# A minibinder against CutA1, one change at a time

The surface covered by this binder combined aromatic side chains, loop prolines and scattered acidic groups, flanked by strands and helices. It belonged to CutA1, a divalent ion tolerance protein from Pseudomonadota.

Here is the target: MKNQSPIIENSDAILVLTNLPDQHSAANIARELISRKLAACVNLLAPCQSVYQWQGKMETATEIPLLIKTTSLRYPQLEQVIRELHPYELPEIIHVPVTGGLPAYLTWLHEETRD

And here is the starting minibinder, whose 74 residues met that surface mainly through helix 3: SLEAARALVAEAIEVAERGVSEGVAEMSDDELETLQRAEQITKEGEDLSRNQAAKVRAVIRRVKQLERKRAAAQ

Backbone model:
């Protein structure tokens, strides 16, 4: 008899994505989120090329993506800190649920985002 | 708008110069290039892209953050 759930005790873990225009802003946000225990880990990914329309003009820019591991509980405060520190007028801040993972890792993630 | 962009660039240059003269901040090569590029663009009568404006704001934010840290340290 097996006891399985597609979403276990880690159902409130989320990945948050945002893109920064420069390395300093990216590093600053990452450090603030970790130091305040609003995120367990932040990956500063390799720079990417972003293509989008802004105020009627097509723009291409090099950006630094952040992959942020946190919980739904922490997200409102995390979003506020990012908004305060993010240099864009309208920053991309989106998240997706973590629907599963290595239990020990997810336990660690919750431990590192607790006050 | 071009008017807003020129105001932003003027503020960034003032903030950067103040930070350096007071020994609060050093400007990286990337930050100096950002400010020089933004100044040239607006001097030529063009608006800044979203990314260019954000980089200029990032310089202002970084220097002001260092100024606040110094003030908190007494």
């Amino acid at each position: 008899m097996k006891n399985q759930s597609p979403i276990i005790e880690n159902s409130d873990a989320i990945l948050v994505l945002t893109n920064l225009p420069d390395q300093h802003s990216a590093a600053n946000i990452a450090r603030e989120l970790i130091s305040r225990k609003l995120a367990a880990c932040v990956n500063l990914l390799a720079p990417c090329q972003s293509v989008y329309q802004w105020q009627g003009k097509m723009e291409t820019a090099t950006e630094i993506p952040l992959l942020i591991k946190t919980t739904s509980l922490r997200y409102p405060q995390l979003e506020q800190v990012i908004r305060e520190l993010h240099p864009y007028e309208l920053p991309e801040i989106i998240h997706v649920p973590v629907t599963g993972g290595l239990p020990a890792y997810l336990t660690w993630l919750h431990e590192e985002t607790r006050d | 708008s071009l008017e807003a962009a020129r105001a932003l660039v003027a503020e960034a240059i003032e903030v950067a110069e103040r930070g350096v003269s007071e020994g609060v901040a050093e400007m990286s090569d990337d930050e100096l290039e950002t400010l020089q590029r933004a100044e040239q663009i607006t001097k030529e009568g063009e608006d800044l892209s979203r990314n260019q404006a954000a980089k200029v704001r990032a310089v202002i934010r970084r220097v002001k953050q260092l100024e606040r840290k110094r003030a908190a340290a007494q």

Every structure and outcome that follows was predicted by computation, and none was measured experimentally. Each variant was made from the running best and compared with it, and a change was kept only where I say so.

## K to Y at position 55

We begin with binder K55, which rested against target P21. Placing Y there shifted predicted binding very unfavorably. The variant had no reliable pose, so we can only suspect that a rigid ring fitted poorly, or that the positive charge mattered.

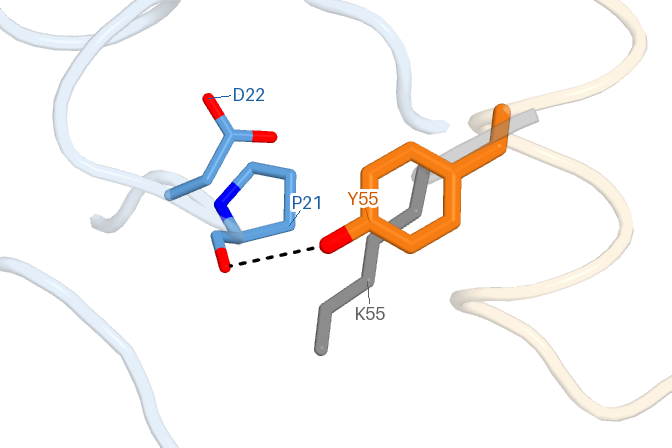
K to Y at position 55, with the old side chain gray, the new one orange, and target P21 and D22 blue. Dashes in these pictures mark polar contacts in a single prediction; the text goes by what most predictions agree on, which may be fewer bonds.

## Q to Y at position 65

Binder Q65, which only grazed target N28, became Y. Of the two designs, the better predicted binder was the running best. The variant could not be placed with confidence, leaving the cause open.

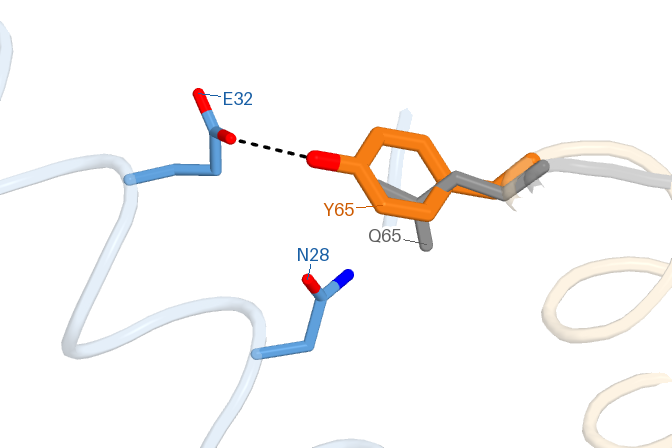
Q to Y at position 65, near target N28 and E32.

## R to K at position 50

Binder R50 lay against target Y52, W54 and Y88. It hydrogen-bonded to Y52 and the L90 backbone, and through its own backbone to E59. Versus the running best, the K variant was predicted to be far weaker. No dependable pose emerged. Since K kept the charge, the flat, hydrogen-bonding guanidinium group of R probably mattered.

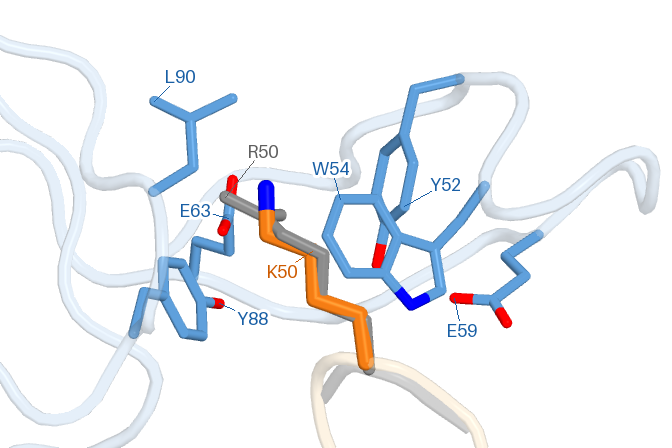
R to K at position 50, among target Y52, W54 and Y88.

## A to G at position 54

Binder A54, nestled against target P21, P87 and Y88, became G. Predicted affinity showed a large improvement, and this variant became the running best.

G only brushed those residues. Binder R57 also lost its salt bridge to target E89, and binder R61 its packing against target L85. Glycine usually destabilizes a helix, but removing the methyl group may have let this one settle more comfortably over the target's rings.

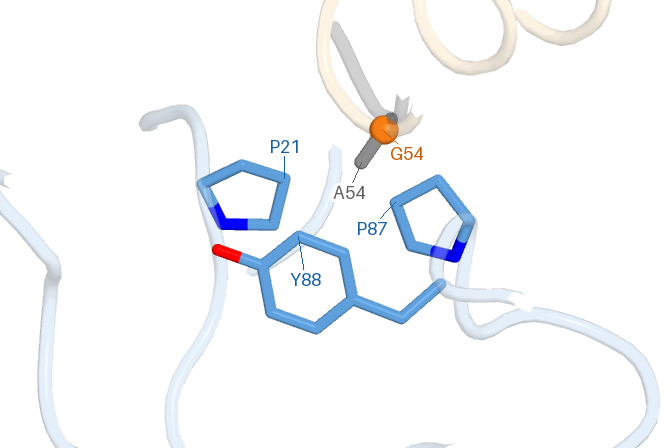
A to G at position 54, facing target P21, P87 and Y88.

## R to M at position 57

Binder R57 now leaned on target P87 and hydrogen-bonded to its backbone. For M, the prediction was no real difference. It kept the packing without the hydrogen bond, suggesting that the bond contributed little.

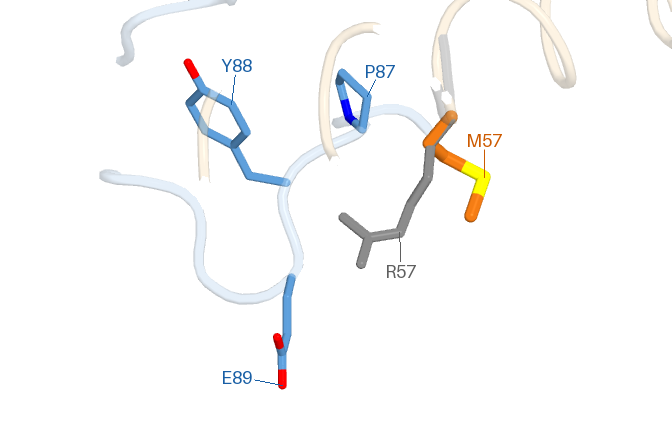
R to M at position 57, beside target P87, Y88 and E89.

## R to M at position 61

Binder R61 touched target P87 and hydrogen-bonded to the E84 backbone. M, when placed in the running best, shifted predicted binding favorably and was carried forward. It lay along target L85, H86 and P87, a patch that apparently suited a flexible nonpolar chain better than a charged one.

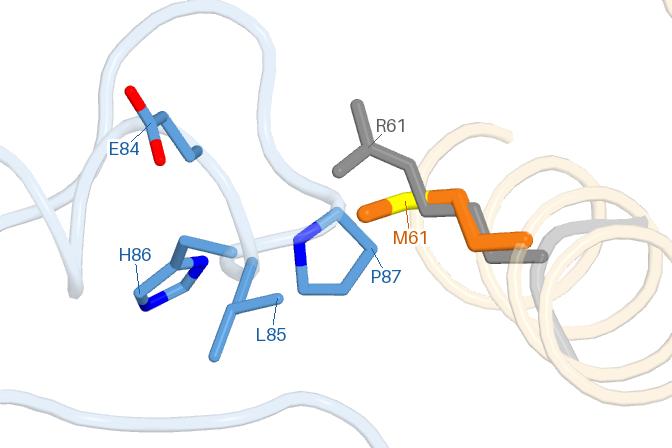
R to M at position 61, with target E84, L85, H86 and P87.

## N to R at position 51

Binder N51, which contacted target A61 and hydrogen-bonded to Y88, became R. Of the two, the running best was by far the better predicted binder.

R reached target P21, A61 and T62, hydrogen-bonding to the P21 and T62 backbones. The Y88 bond vanished, and binder S49 left target E59. These contacts hardly explain the drop, though another positive charge near binder R50 and K55 may have been costly.

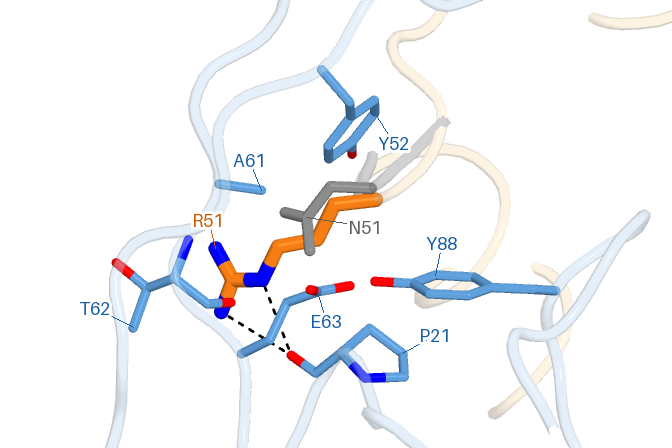
N to R at position 51, among target P21, A61, T62 and Y88.

## A to V at position 58

Binder A58 sat against target P87. Versus the running best, the V variant was expected to bind much more weakly. V kept P87 and added target D22, but binder M61 lost target H86. The branched side chain may have wedged the helix out of place.

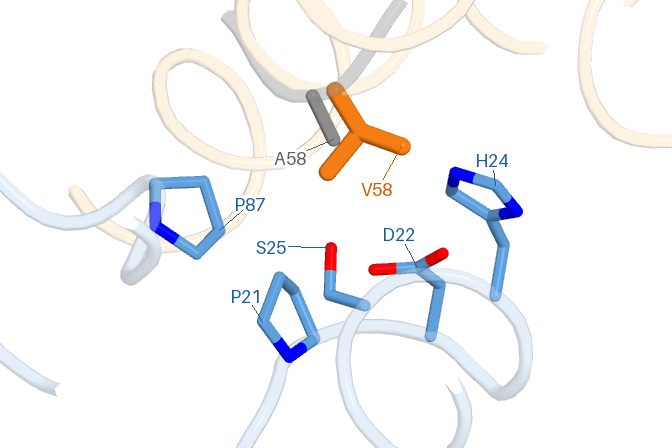
A to V at position 58, near target D22 and P87.

## G to W at position 54

Binder G54, in light contact with target P21, P87 and Y88, became W. Computed affinity declined steeply from the running best. There was no trustworthy pose, plausibly because the indole ring had nowhere to go.

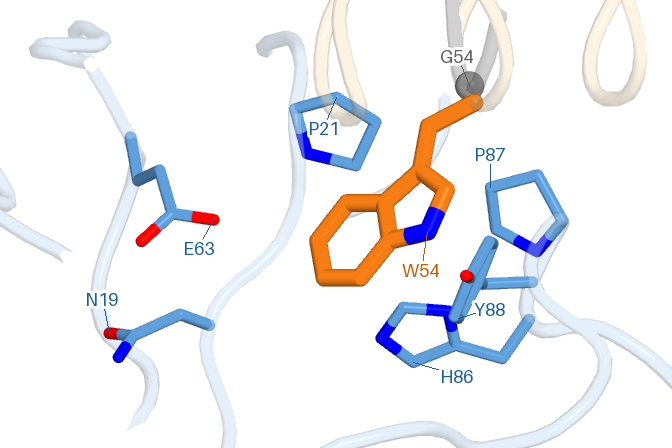
G to W at position 54, with target P21, P87 and Y88.

## R to W at position 50

By now binder R50 had a salt bridge to target E63, alongside its aromatic packing and its hydrogen bonds with E59 and L90. For W, the prediction was worse binding. It packed against target Y52, W54, Y88 and L90 and kept the backbone bond to E59. That packing seemingly could not repay the lost salt bridge and L90 hydrogen bond.

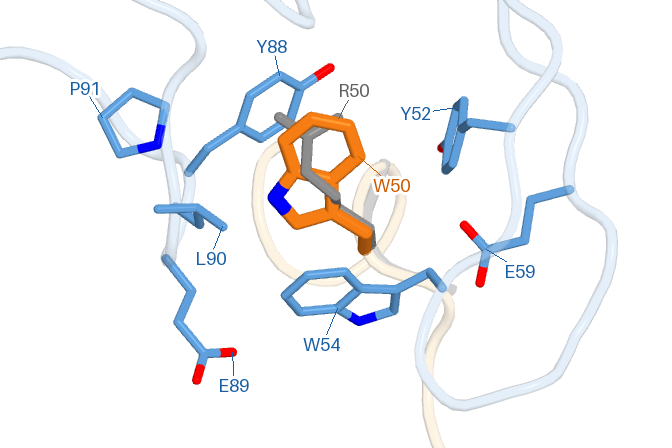
R to W at position 50, among target Y52, W54, Y88 and L90.

## R to V at position 50

The same binder R50, spanning the target's aromatic rings and E63, next became V. This shifted modelled binding unfavorably. V touched only target W54 and Y88, and was probably too short and nonpolar to do the same work.

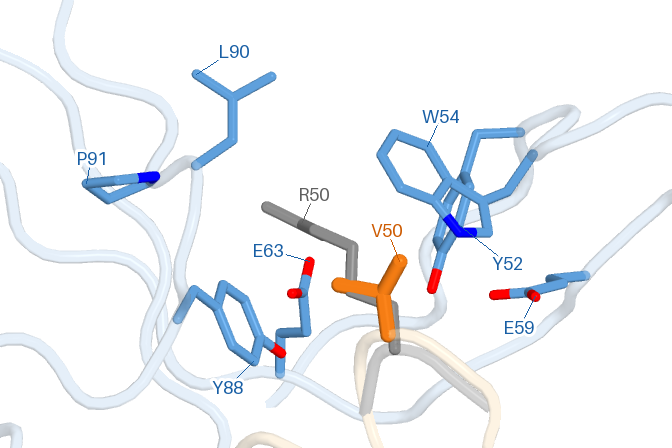
R to V at position 50, near target W54, E63 and Y88.

## R to P at position 50

Then P replaced binder R50, with its aromatic and polar contacts. Of the two designs, the running best was predicted to bind better. P met only target Y52 and W54. Binder R57 regained its salt bridge to target E89, while binder K55 lost target P21. Again, the missing R50 contacts were the likely cost.

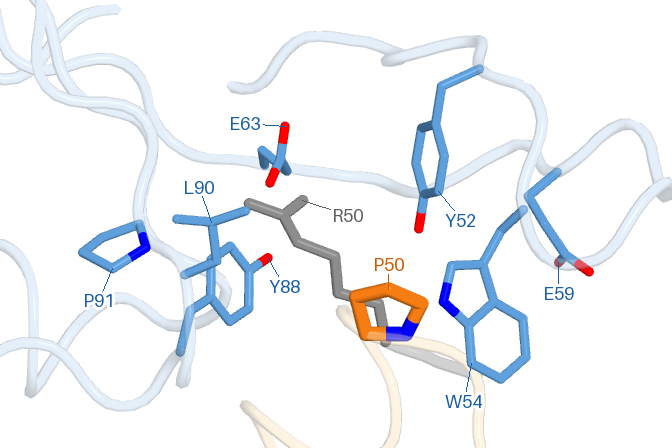
R to P at position 50, beside target Y52 and W54.

## N to Y at position 51

Binder N51, touching target A61 and hydrogen-bonded to Y88, became Y. Versus the running best, this was predicted to be about as good a binder.

The ring lay against target P21, A61 and T62 and hydrogen-bonded to the T62 backbone. Those gains perhaps balanced the loss of the Y88 bond, binder R50's bridge to target E63, and binder K55's contact with P21.

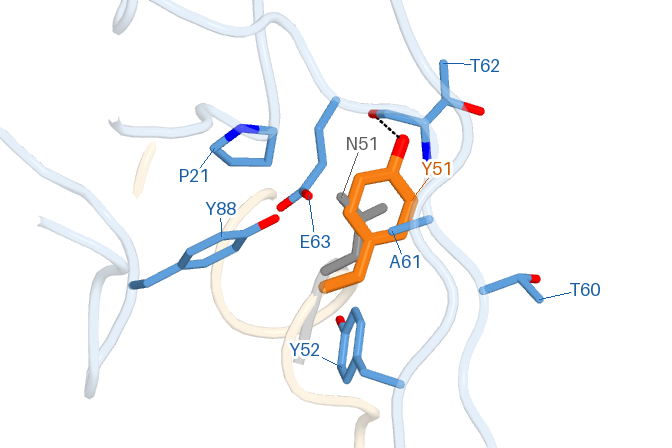
N to Y at position 51, with target P21, A61, T62 and Y88.

## M to A at position 61

Binder M61, lying along target L85, H86 and P87, was shortened to A. Predicted affinity declined from the running best. A made no lasting target contact, supporting the idea that this position needed reach as well as nonpolar character.

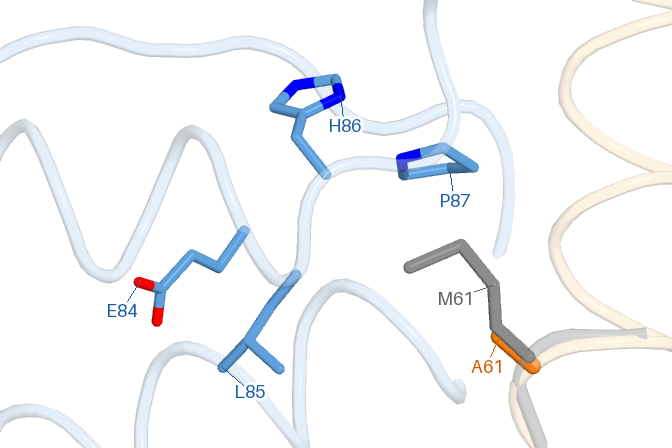
M to A at position 61, facing target L85, H86 and P87.

## R to H at position 57

H replaced binder R57, which touched target P87 and hydrogen-bonded to its backbone. The computed verdict was essentially no difference. H reproduced both interactions, so the length and full charge of R appeared dispensable.

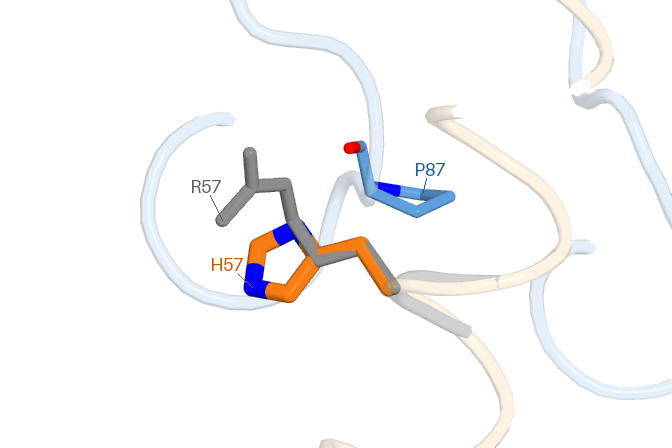
R to H at position 57, beside target P87.

## K to R at position 69

Binder K69 had no persistent contact with the target. R, placed in the running best, left predicted binding about where it was. It merely skimmed target N28 and E32, presumably too lightly to matter.

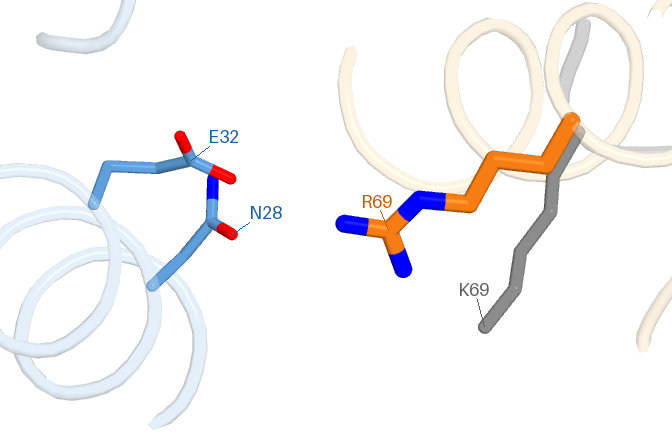
K to R at position 69, near target N28 and E32.

## A to L at position 58

Binder A58, resting on target P87, became L. Of the two, the better modelled binder was the running best.

L touched target S25 and P87, but binder R50, M61 and R62 lost target E63, H86 and H24, respectively. Extra bulk probably disturbed the helix's seating. The penalty was smaller than with V, perhaps because L suits helices better.

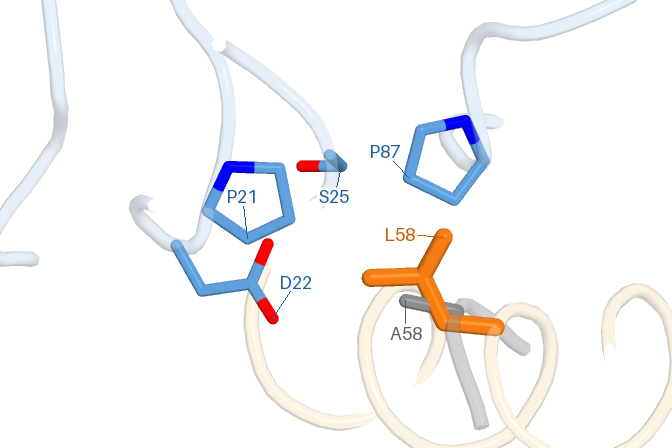
A to L at position 58, with target S25 and P87.

## G to L at position 54

Binder G54, just brushing target P21, P87 and Y88, became L. Versus the running best, the variant was predicted to be far weaker. It had no convincing pose. With A, W and L all behind G, lack of room was the simplest reading.

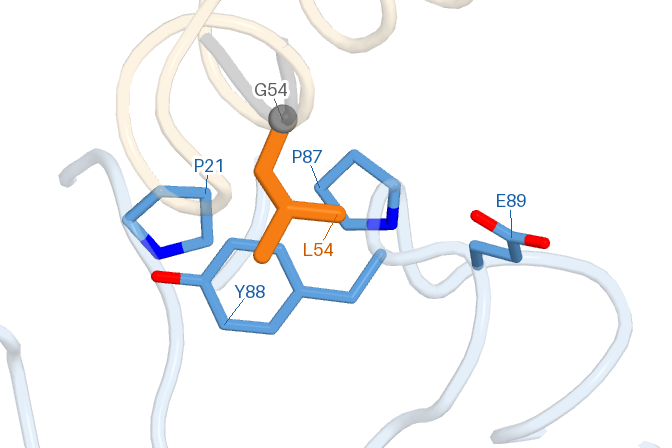
G to L at position 54, laid onto the earlier design's pose beside target P21, P87 and Y88.

## R to I at position 62

Binder R62, which lay against target H24, became I. Predicted affinity fell sharply from the running best. Yet I62 retained target H24 and added N28, so the contacts did not explain the loss.

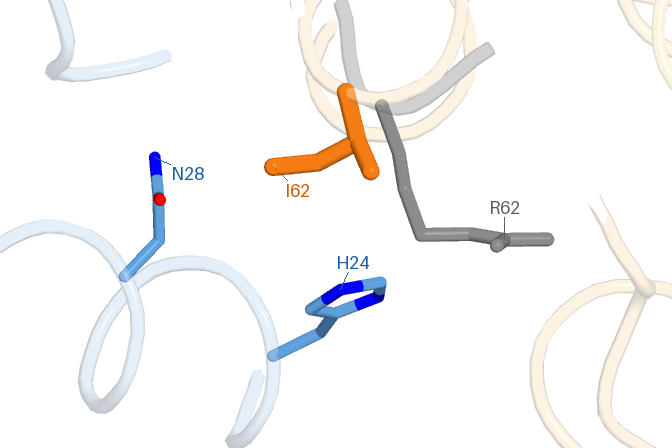
R to I at position 62, near target H24 and N28.

## A to G at position 54 with R to M at position 61

The best design overall carried these two changes and was predicted to bind far better than the start. Its interface was modelled with confidence and included a hydrogen bond from binder Q65 to target N28.

Here is its sequence: SLEAARALVAEAIEVAERGVSEGVAEMSDDELETLQRAEQITKEGEDLSRNQAGKVRAVIMRVKQLERKRAAAQ

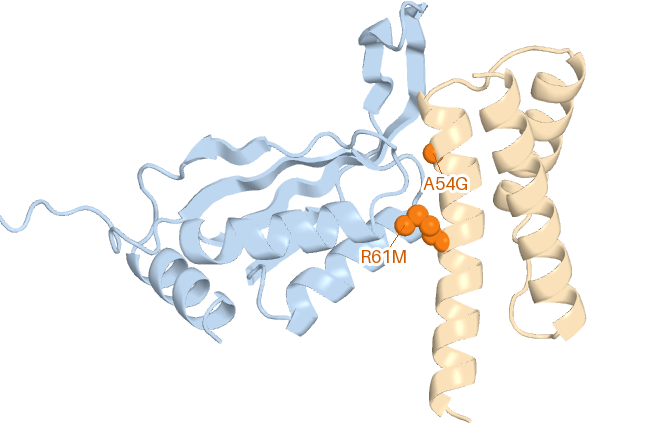
The final complex, with the target pale blue, the binder pale orange, and side chains that differ from the start as orange spheres.

So what did this target want? The predictions favored a helix with small residues where it passed over target P87: G at binder position 54 and A at 58. On either side they favored longer chains: R at 50, combining aromatic packing with polar bonds, and M at 61, covering target L85 through P87. They also preferred K at binder position 55, R at 62 and Q at 65, although each faced only one alternative.

There was more freedom at binder position 57, which accepted R, M or H, and at 69, which accepted K or R. Position 51 took N or Y, but R fared badly. Above all, the predictions argued against adding bulk at 54 or 58, replacing R at 50 even with K, and assuming that more contacts would mean tighter binding.